# Substitutions in a Helical Minibinder Against a DUF2383 Domain-Containing Protein

The target was a DUF2383 domain-containing protein from Arcticibacter; the sequence shown may be one domain of it.

Target sequence: MSYSENYNKQLHRLYKILQASHKGYLEAKNHTESSELKDLFEKYAIDRELLTQQMRDKIAHYGGNADLDHDDAVGLLHRGWLSLKTSLTANTAQNILESCRNADQVALDAYDDALQGEILNDFELKTFLMEQRLNINENYTELDRRYFSLFKKNPSL

Its binding site is built mostly from helices and poses a mixed chemical problem. Leucines (Leu76, Leu77, Leu84, Leu88), Val74 and Trp81 offer a greasy surface, while Gly24, Ala28, Ser99 and Ala103 form a stretch of small residues. Around these lie charged groups: Arg13, Lys16 and Lys23 on one side of the charge balance, Glu27, Glu98, Asp109 and Asp113 on the other. A loop at Thr89 to Asn91 adds exposed polar backbone. A binder must therefore bury hydrophobic side chains without misplacing polar ones.

The starting design was a 70-residue minibinder whose first helix is rich in phenylalanine.

Starting design: MDAFAFFFFFLFAEQFGDPEAAARFLRAAARSGDRRGTERSVLRALREHGYDSPDSPAYRAFRRVFRDDR

Predicted structure:
């Protein structure tokens, strides 16, 4: 199987986005009090972890190395995150949901960008990305529905 | 800007080098709240951790949204 520089660039970008959303849903779970929302965020974190693992394996299958994308900027920010609370407003369930919605939209847009290029000519890779995108979109649709149902009309802090 | 939105902004700017994705979180925060208050809180957070220089992708994205937004 050939591995083009364009495939490498696109798959590694998607891998990084999956890592970010996985960590984001773990943080969302830890910073919400609602048991219903905690269960939702845990499910989405598990889904994203699986997608991340699949992408790491796919990158390896095409001769890439996902470990070259390893950067612990998230760890550095997490360690300072609580100290940043004095500079930033406190989290609310609404703000957490909105940020997760935005992150999922970033992911969906990135998959759409990847699916517009050379990947269309590789049926196996196209199918793989479309299946991952489907999972992300299902998470996003449920998240969006809950956001509007719970907070759109009368947000609470 | 809440800490969770800042988390995603910083992650996309510094780890992923994706200024459009990073700016999306700043613009969302500015639209949903006090734009000037958002600007001040983000700048303060960047300063607290030494990311308030032109060498920082997060600072450049911040400047793009609040100084050069088109």
């Amino acid at each position: 199987m050939s591995y083009s520089e364009n495939y490498n660039k696109q798959l590694h970008r998607l891998y990084k986005i999956l890592q970010a959303s996985h960590k984001g849903y773990l943080e969302a779970k830890n910073h919400t009090e609602s048991s219903e929302l905690k269960d939702l965020f845990e499910k989405y974190a598990i889904d994203r972890e699986l997608l991340t693992q699949q992408m790491r394996d796919k990158i390896a299958h095409y001769g890439g190395n996902a470990d070259l994308d390893h950067d612990d900027a998230v760890g550095l920010l997490h360690r300072g995150w609580l100290s940043l609370k004095t500079s930033l407003t406190a989290n609310t369930a609404q703000n957490i949901l909105e940020s997760c919605r935005n992150a999922d939209q970033v992911a969906l847009d990135a998959y759409d960008d990847a699916l517009q290029g050379e990947i269309l000519n590789d049926f196996e890779l196209k199918t793989f990305l479309m299946e991952q995108r489907l999972n992300i979109n299902e998470n996003y649709t449920e998240l969006d529905r809950r956001y509007f149902s719970l907070f759109k009309k009368n947000p609470s802090l | 800007m809440d800490a969770f939105a800042f988390f995603f902004f910083f992650l996309f700017a510094e780890q992923f080098g994706d200024p459009e994705a990073a700016a999306r979180f700043l613009r969302a925060a500015a639209r949903s709240g006090d734009r000037r208050g958002t600007e001040r809180s983000v700048l303060r957070a960047l300063r607290e951790h030494g990311y308030d220089s032109p060498d920082s992708p997060a600072y450049r994205a911040f400047r793009r949204v609040f100084r050069d937004d088109r």

Every structure and every effect below was computed, resting on how a structure prediction model judged the interface, and none was measured. Whether any of these designs binds is unknown.

## 1. F6R

Replacing Phe6, in the binder's first helix, with arginine was predicted to diminish binding strongly. Phe6 had packed against target Leu84 and Leu88. The arginine had no reliably predicted placement, so its new contacts cannot be described. The likely reason is that a charged side chain suits a leucine-lined surface poorly. The starting design remained the running best.

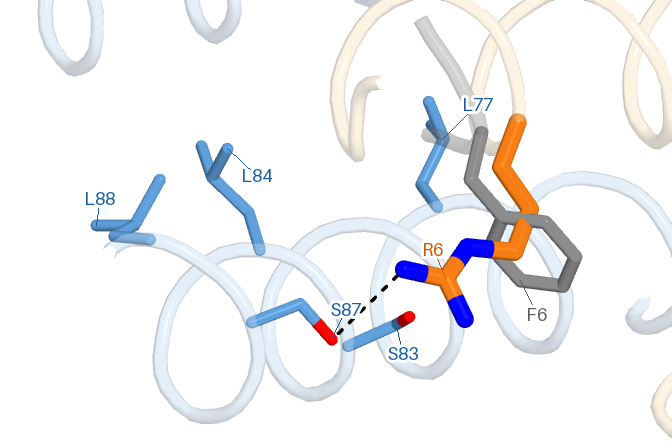
Close-up of F6R, with the old side chain in gray, the new one in orange and target residues, including Leu84 and Leu88, in blue. These views use one predicted model apiece and draw its polar contacts as dashes; the discussion ignores those that don't recur across predictions.

## 2. Q15N

The substitution of Gln15 by asparagine, late in the first helix, was computed to be unfavorable. Gln15 had rested against target Asp71 and Ala73. Asparagine carries the same amide on a shorter side chain, and may not have reached as well, though its position was not predicted with confidence. The substitution was not kept.

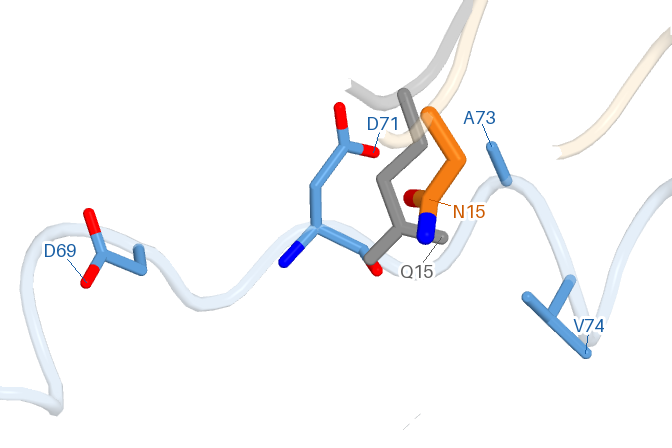
Close-up of Q15N, laid onto the earlier design's pose, with target Asp69, Asp71, Ala73 and Val74.

## 3. F4Y

Exchanging Phe4 for tyrosine, near the start of the first helix, was predicted to diminish binding. Phe4 was a central contact, packing on target Gly24, Glu27, Ala28, Ile96, Ser99 and Cys100, while its backbone hydrogen-bonded to Asn91. The tyrosine could not be placed confidently. Its added hydroxyl was perhaps unwelcome in so enclosed a set of contacts. Phe4 stayed.

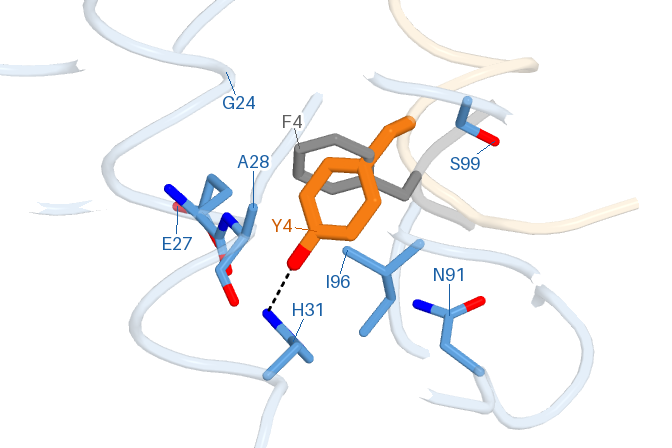
Close-up of F4Y, with target residues including Gly24, Glu27, Ala28, Ile96 and Ser99.

## 4. F8W and E20D

This design combined F8W in the first helix with E20D in the second, and the pair was predicted to boost binding. Phe8 had packed on target Gly24, Ser99 and Ala103; Trp8 kept all three and added Ser21 and Cys100. Residue 20 had no steady target contact before or after. The larger aromatic surface of Trp8 is the likelier source of the gain, but the two were never separated. Both were carried forward.

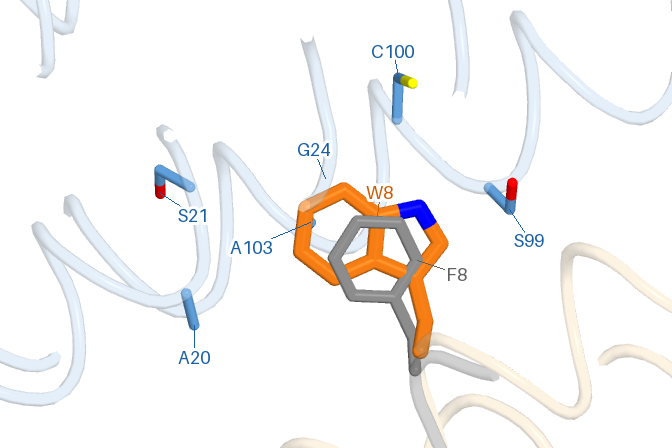
Close-up of F8W, with target Ala20, Ser21, Gly24, Ser99, Cys100 and Ala103.

## 5. H49L

With His49 of the third helix changed to leucine, binding was predicted to improve. In the running best, His49 packed on target Leu77; Leu49 packed on Leu84 instead. Elsewhere, binder Met1 gained contact with Leu88 and Phe7 with Val74, while Trp8 lost Cys100. A nonpolar side chain probably matches this leucine-rich patch better than imidazole does. H49L joined the running best.

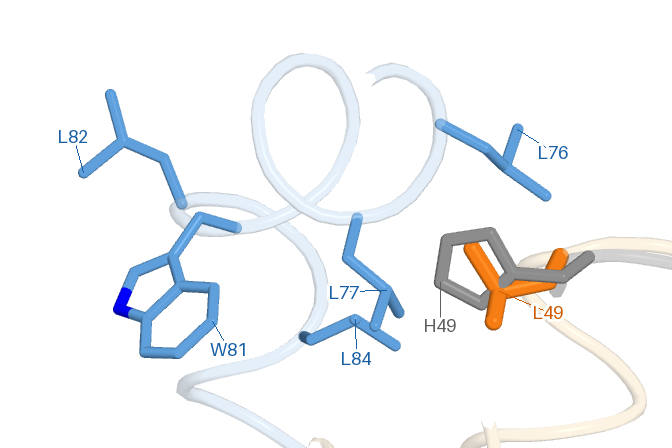
Close-up of H49L, with target Leu76, Leu77, Trp81, Leu82 and Leu84.

## 6. A45L

Enlarging Ala45, also in the third helix, to leucine was computed to be strongly unfavorable. Alanine had touched only target Leu88, whereas Leu45 packed on Leu84, Ser87 and Leu88. These extra contacts came with losses elsewhere: Met1 from Leu88, Phe4 from Ser99 and Phe10 from Leu76. The added bulk may have disturbed a close fit. Ala45 was retained.

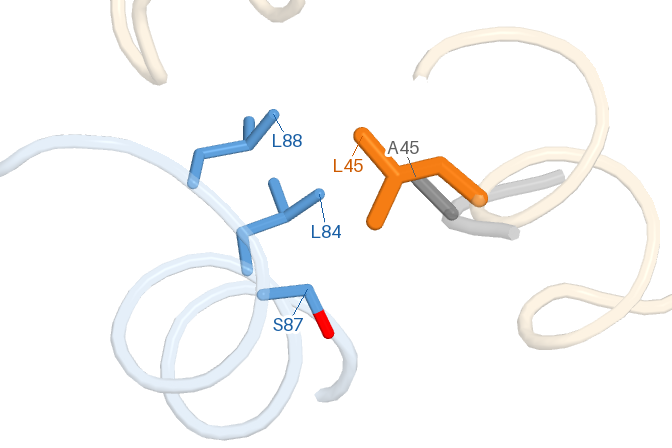
Close-up of A45L, with target Leu84, Ser87 and Leu88.

## 7. F6Y

A second change at Phe6, this time to tyrosine, was predicted to weaken binding greatly. Phe6 now packed on target Leu77 and Leu88, and Tyr6 kept only Leu88. Binder Ala3 also exchanged its backbone hydrogen bond with Thr89 for one to Trp81. As with arginine, the probable difficulty is polarity against leucine, here from a single hydroxyl. The running best was unchanged.

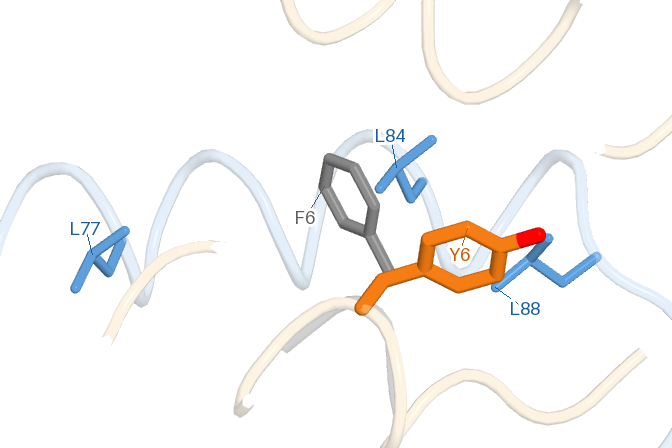
Close-up of F6Y, with target Leu77, Leu84 and Leu88.

## 8. A5I

Putting isoleucine in place of Ala5, in the first helix, was computed to be strongly unfavorable. Ala5 made only slight contact with target Ser99, and Ile5 only slight contact with Asn95 and Ser99. Binder Asp2 and Trp8 gained hydrogen bonds to Asn95 and Ser99, respectively, while Phe4 lost Ser99 and Leu11 lost Lys23. This mixture does not account for so large a drop. Ala5 remained.

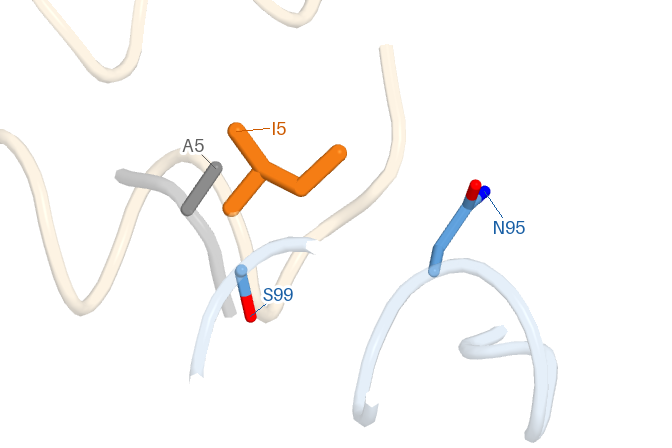
Close-up of A5I, with target Asn95 and Ser99.

## 9. A5P and F25W

Here A5P in the first helix was paired with F25W in the second, and together they were predicted to diminish binding strongly. Ala5 had lightly touched target Ser99, and Phe25 had packed on Asn102, Ala103 and Val106. Neither new side chain had a dependable predicted position. Proline commonly disrupts helices and is a plausible cause, but the design cannot divide the blame. Neither substitution was kept.

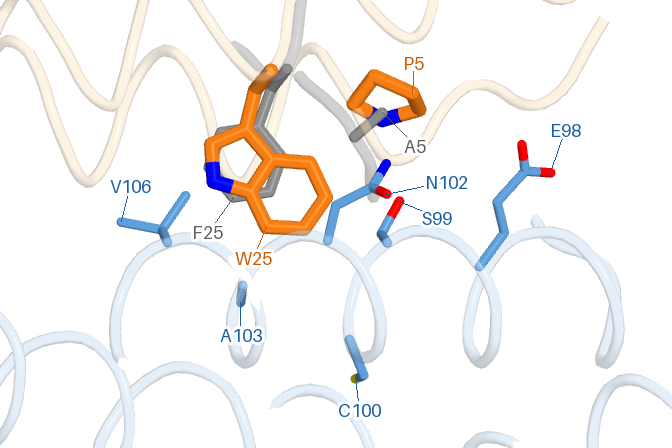
Close-up of F25W and A5P, laid onto the earlier design's pose, with target residues including Ser99, Asn102, Ala103 and Val106.

## 10. R24N and S32N

Two asparagines entered the second helix together, R24N and S32N, with essentially no predicted change in binding. Arg24 had packed on target Val106 and formed a salt bridge with Asp109; Asn24 lost the bridge and only grazed Val106. Asn32, where serine had made no steady contact, hydrogen-bonded to Glu98 and Asn102. The new polar contacts may have offset the lost charge pairing. The running best stood.

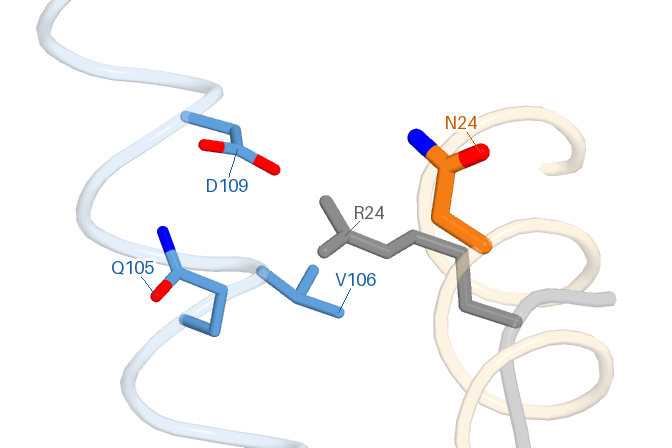
Close-up of R24N, with target Gln105, Val106 and Asp109.

## 11. E48V

For E48V, in the third helix, the predicted effect on binding was negligible. Glu48 had lain lightly against target Ser83 and Leu84, and Val48 packed on Ser83. Binder Met1 lost Leu88 and Arg44 lost Ser87. Glu48 had little contact to lose, which may be why its charge was dispensable. The valine was not carried forward.

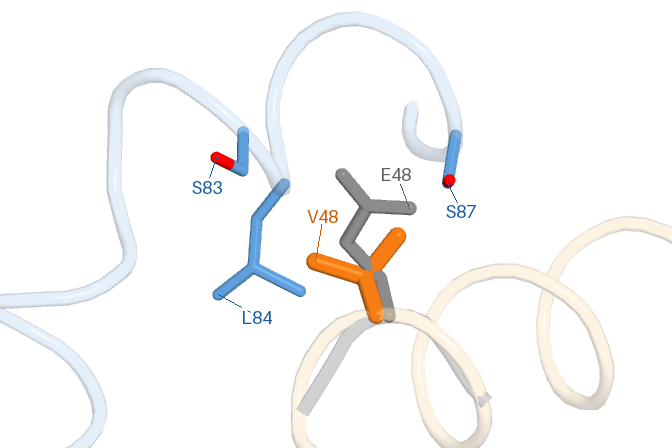
Close-up of E48V, with target Ser83, Leu84 and Ser87.

## 12. F7Y

Changing Phe7 of the first helix to tyrosine was computed to be favorable. Phe7 had packed on target Gly24, Glu27, Val74 and Leu77. Tyr7 gave up Gly24, kept the other three and added His78 and Trp81. Nearby, binder Gln15 gained a side-chain hydrogen bond to the backbone of Val74. Position 7 borders polar as well as greasy residues, so a partly polar aromatic may suit it. F7Y became part of the running best.

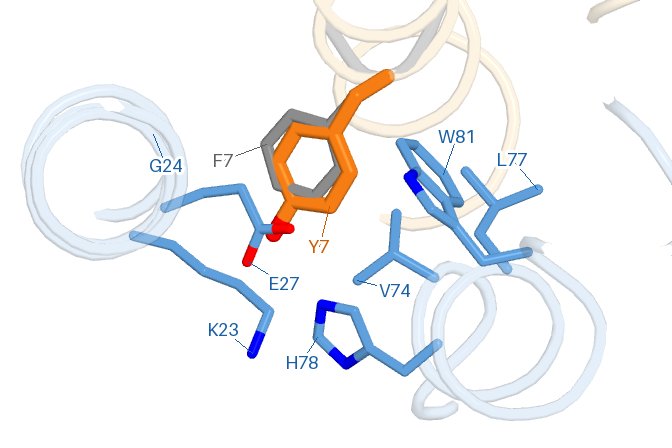
Close-up of F7Y, with target residues including Glu27, Val74, Leu77, His78 and Trp81.

## 13. Q15Y

Substituting tyrosine for Gln15 was predicted to cause a large loss of binding. The side chain of Gln15 had hydrogen-bonded to the backbone of target Ala73 and Val74. Tyr15 instead hydrogen-bonded to Gln19 and to the backbone of Asp69, while packing on Lys16 and Asp71. The bulkier ring probably could not replace the amide's polar contacts. Gln15 was retained.

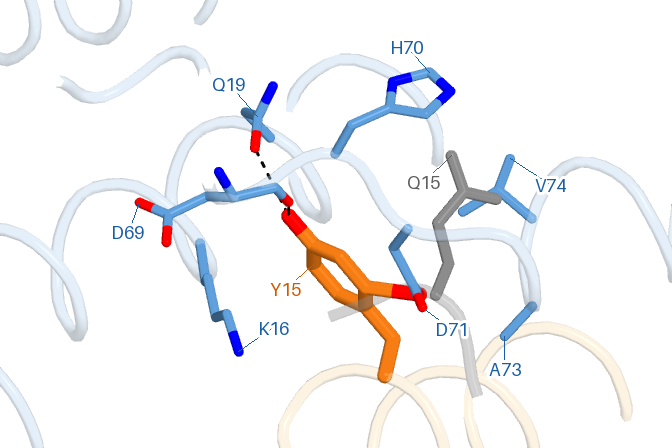
Close-up of Q15Y, with target residues including Lys16, Gln19, Asp69, Asp71, Ala73 and Val74.

## 14. A21I and S41L

A21I in the second helix and S41L in the third were introduced together, and the pair was computed to be unfavorable. Ile21 packed on target Arg13, Ile17 and Val106, where Ala21 had barely met Val106. Leu41 packed on Leu88 but lost serine's hydrogen bond to the backbone of Ser87. Binder residues 1 to 3 also lost backbone hydrogen bonds to Thr89. More greasy contact perhaps did not repay the lost polar ones; neither substitution can be singled out. Both were dropped.

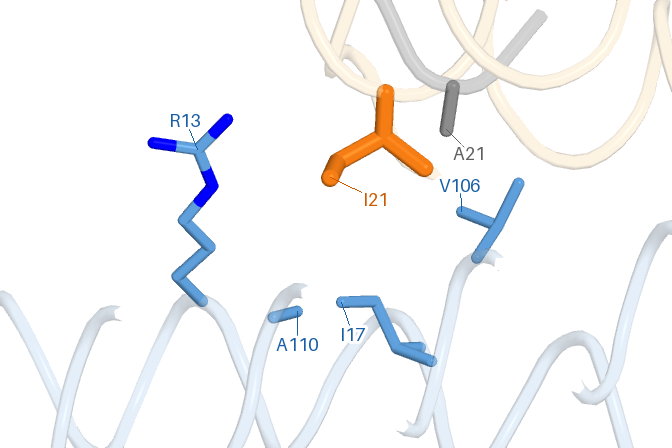
Close-up of A21I, with target Arg13, Ile17, Val106 and Ala110.

## 15. M1L

Leucine in place of Met1, in the loop before the first helix, was predicted to diminish binding strongly. Leu1 kept the backbone hydrogen bonds to target Thr89 and even packed on Leu88. Binder Ala3, however, lost its own backbone hydrogen bond to Thr89, and Phe12 lost Ile17 and Ala20. The contacts at position 1 itself do not explain the size of the effect. Met1 stayed.

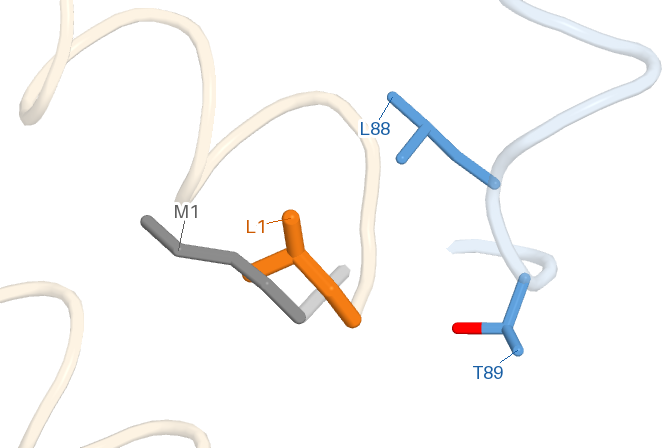
Close-up of M1L, with target Leu88 and Thr89.

## 16. F16H

When Phe16, near the end of the first helix, became histidine, the change was computed to be strongly unfavorable. Phe16 had packed on target Lys16, Gln19, Ala20 and His70. His16 kept Lys16 and Ala20 and added a side-chain hydrogen bond to the backbone of Lys16. Histidine is polar and can carry positive charge, possibly a poor match beside a lysine. The running best still held Phe16.

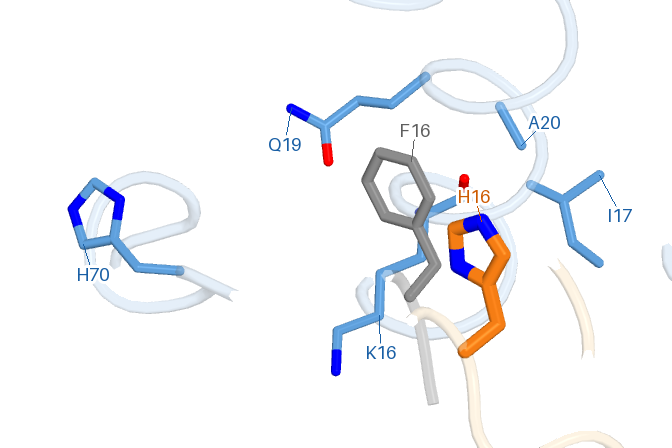
Close-up of F16H, with target Lys16, Ile17, Gln19, Ala20 and His70.

## 17. F16A

Cutting Phe16 back to alanine was predicted to boost binding. Of the four target residues phenylalanine had touched, Ala16 kept only Lys16. Neighboring binder residues gained contacts: Trp8 with Tyr25, Phe12 with Ala103 and Asp18 with Arg13. Others were lost, including Leu11 with Val74. A small, neutral side chain may have let its neighbors settle better. F16A was carried forward.

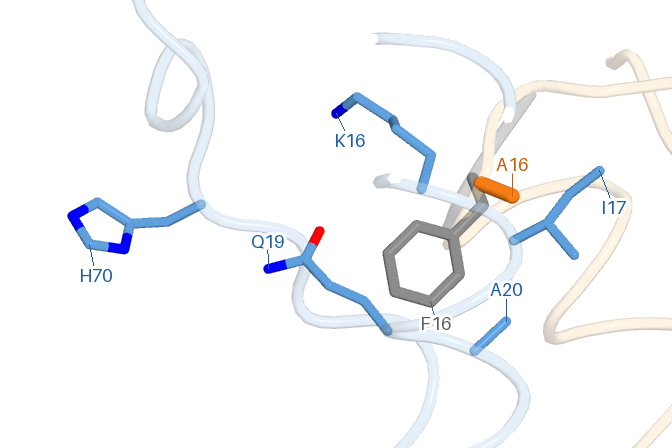
Close-up of F16A, with target Lys16, Ile17, Gln19, Ala20 and His70.

## 18. Y7N

Turning Tyr7 into asparagine left predicted binding about where it was. Tyr7 had packed on target Glu27 and Leu77; Asn7 packed on Trp81 and hydrogen-bonded to it. One polar contact may have compensated for the lost aromatic surface. Asn7 was not adopted.

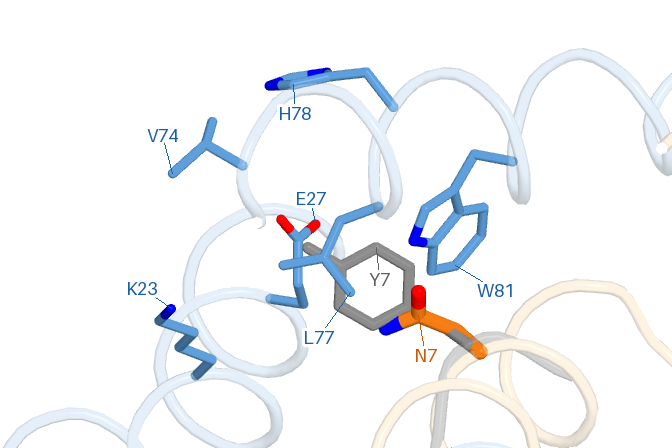
Close-up of Y7N, with target residues including Glu27, Leu77, His78 and Trp81.

## The best design

The overall best was design 17, which carries F7Y, F8W, F16A, E20D and H49L. It was predicted to bind far better than the starting design.

Final design: MDAFAFYWFFLFAEQAGDPDAAARFLRAAARSGDRRGTERSVLRALRELGYDSPDSPAYRAFRRVFRDDR

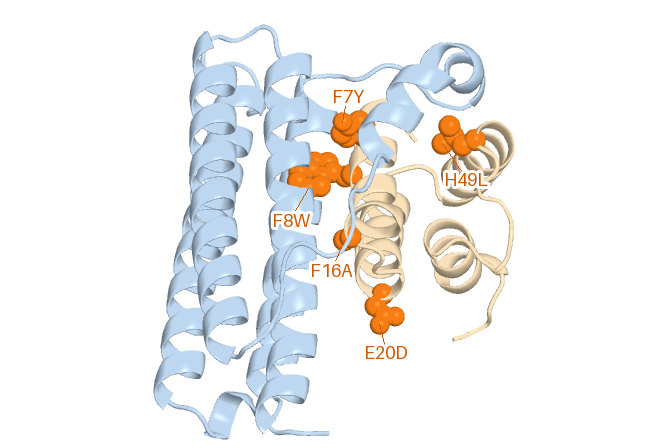
The whole final complex, with the target in pale blue, the binder in pale orange and the side chains that differ from the start as orange spheres.

## What this target wants from a binder

The predictions favor a first helix that carries most of the interface. Position 6 should be purely hydrophobic: phenylalanine met target Leu77 and Leu88, and both arginine and tyrosine were predicted to cost binding. Position 4 likewise favored phenylalanine over tyrosine. Position 8 appears to reward tryptophan against the small residues around Gly24, Ser99 and Ala103, although that gain arrived together with E20D.

Polarity was better tolerated at position 7, where tyrosine was favored over phenylalanine and asparagine scored much like tyrosine. Position 15 favored glutamine, since both a shorter amide and a bulky ring were predicted to do worse. Position 16 favored small, neutral alanine beside target Lys16, over phenylalanine and especially histidine.

In the third helix, leucine at position 49 suited the target's leucine patch better than histidine, yet Ala45 was best left small. Ala5 also did not welcome isoleucine. Met1 was preferred to leucine for reasons the contacts leave unclear, while the backbone hydrogen bonds to target Thr89 recur in the final design.

Position 48 tolerated the loss of charge, and R24N with S32N was neutral as a pair. The effects of F25W, A21I and S41L remain unresolved because each was tried only in combination. Overall, the predictions advise against polar groups facing the leucines, and against assuming that a larger side chain or a longer list of contacts means stronger binding.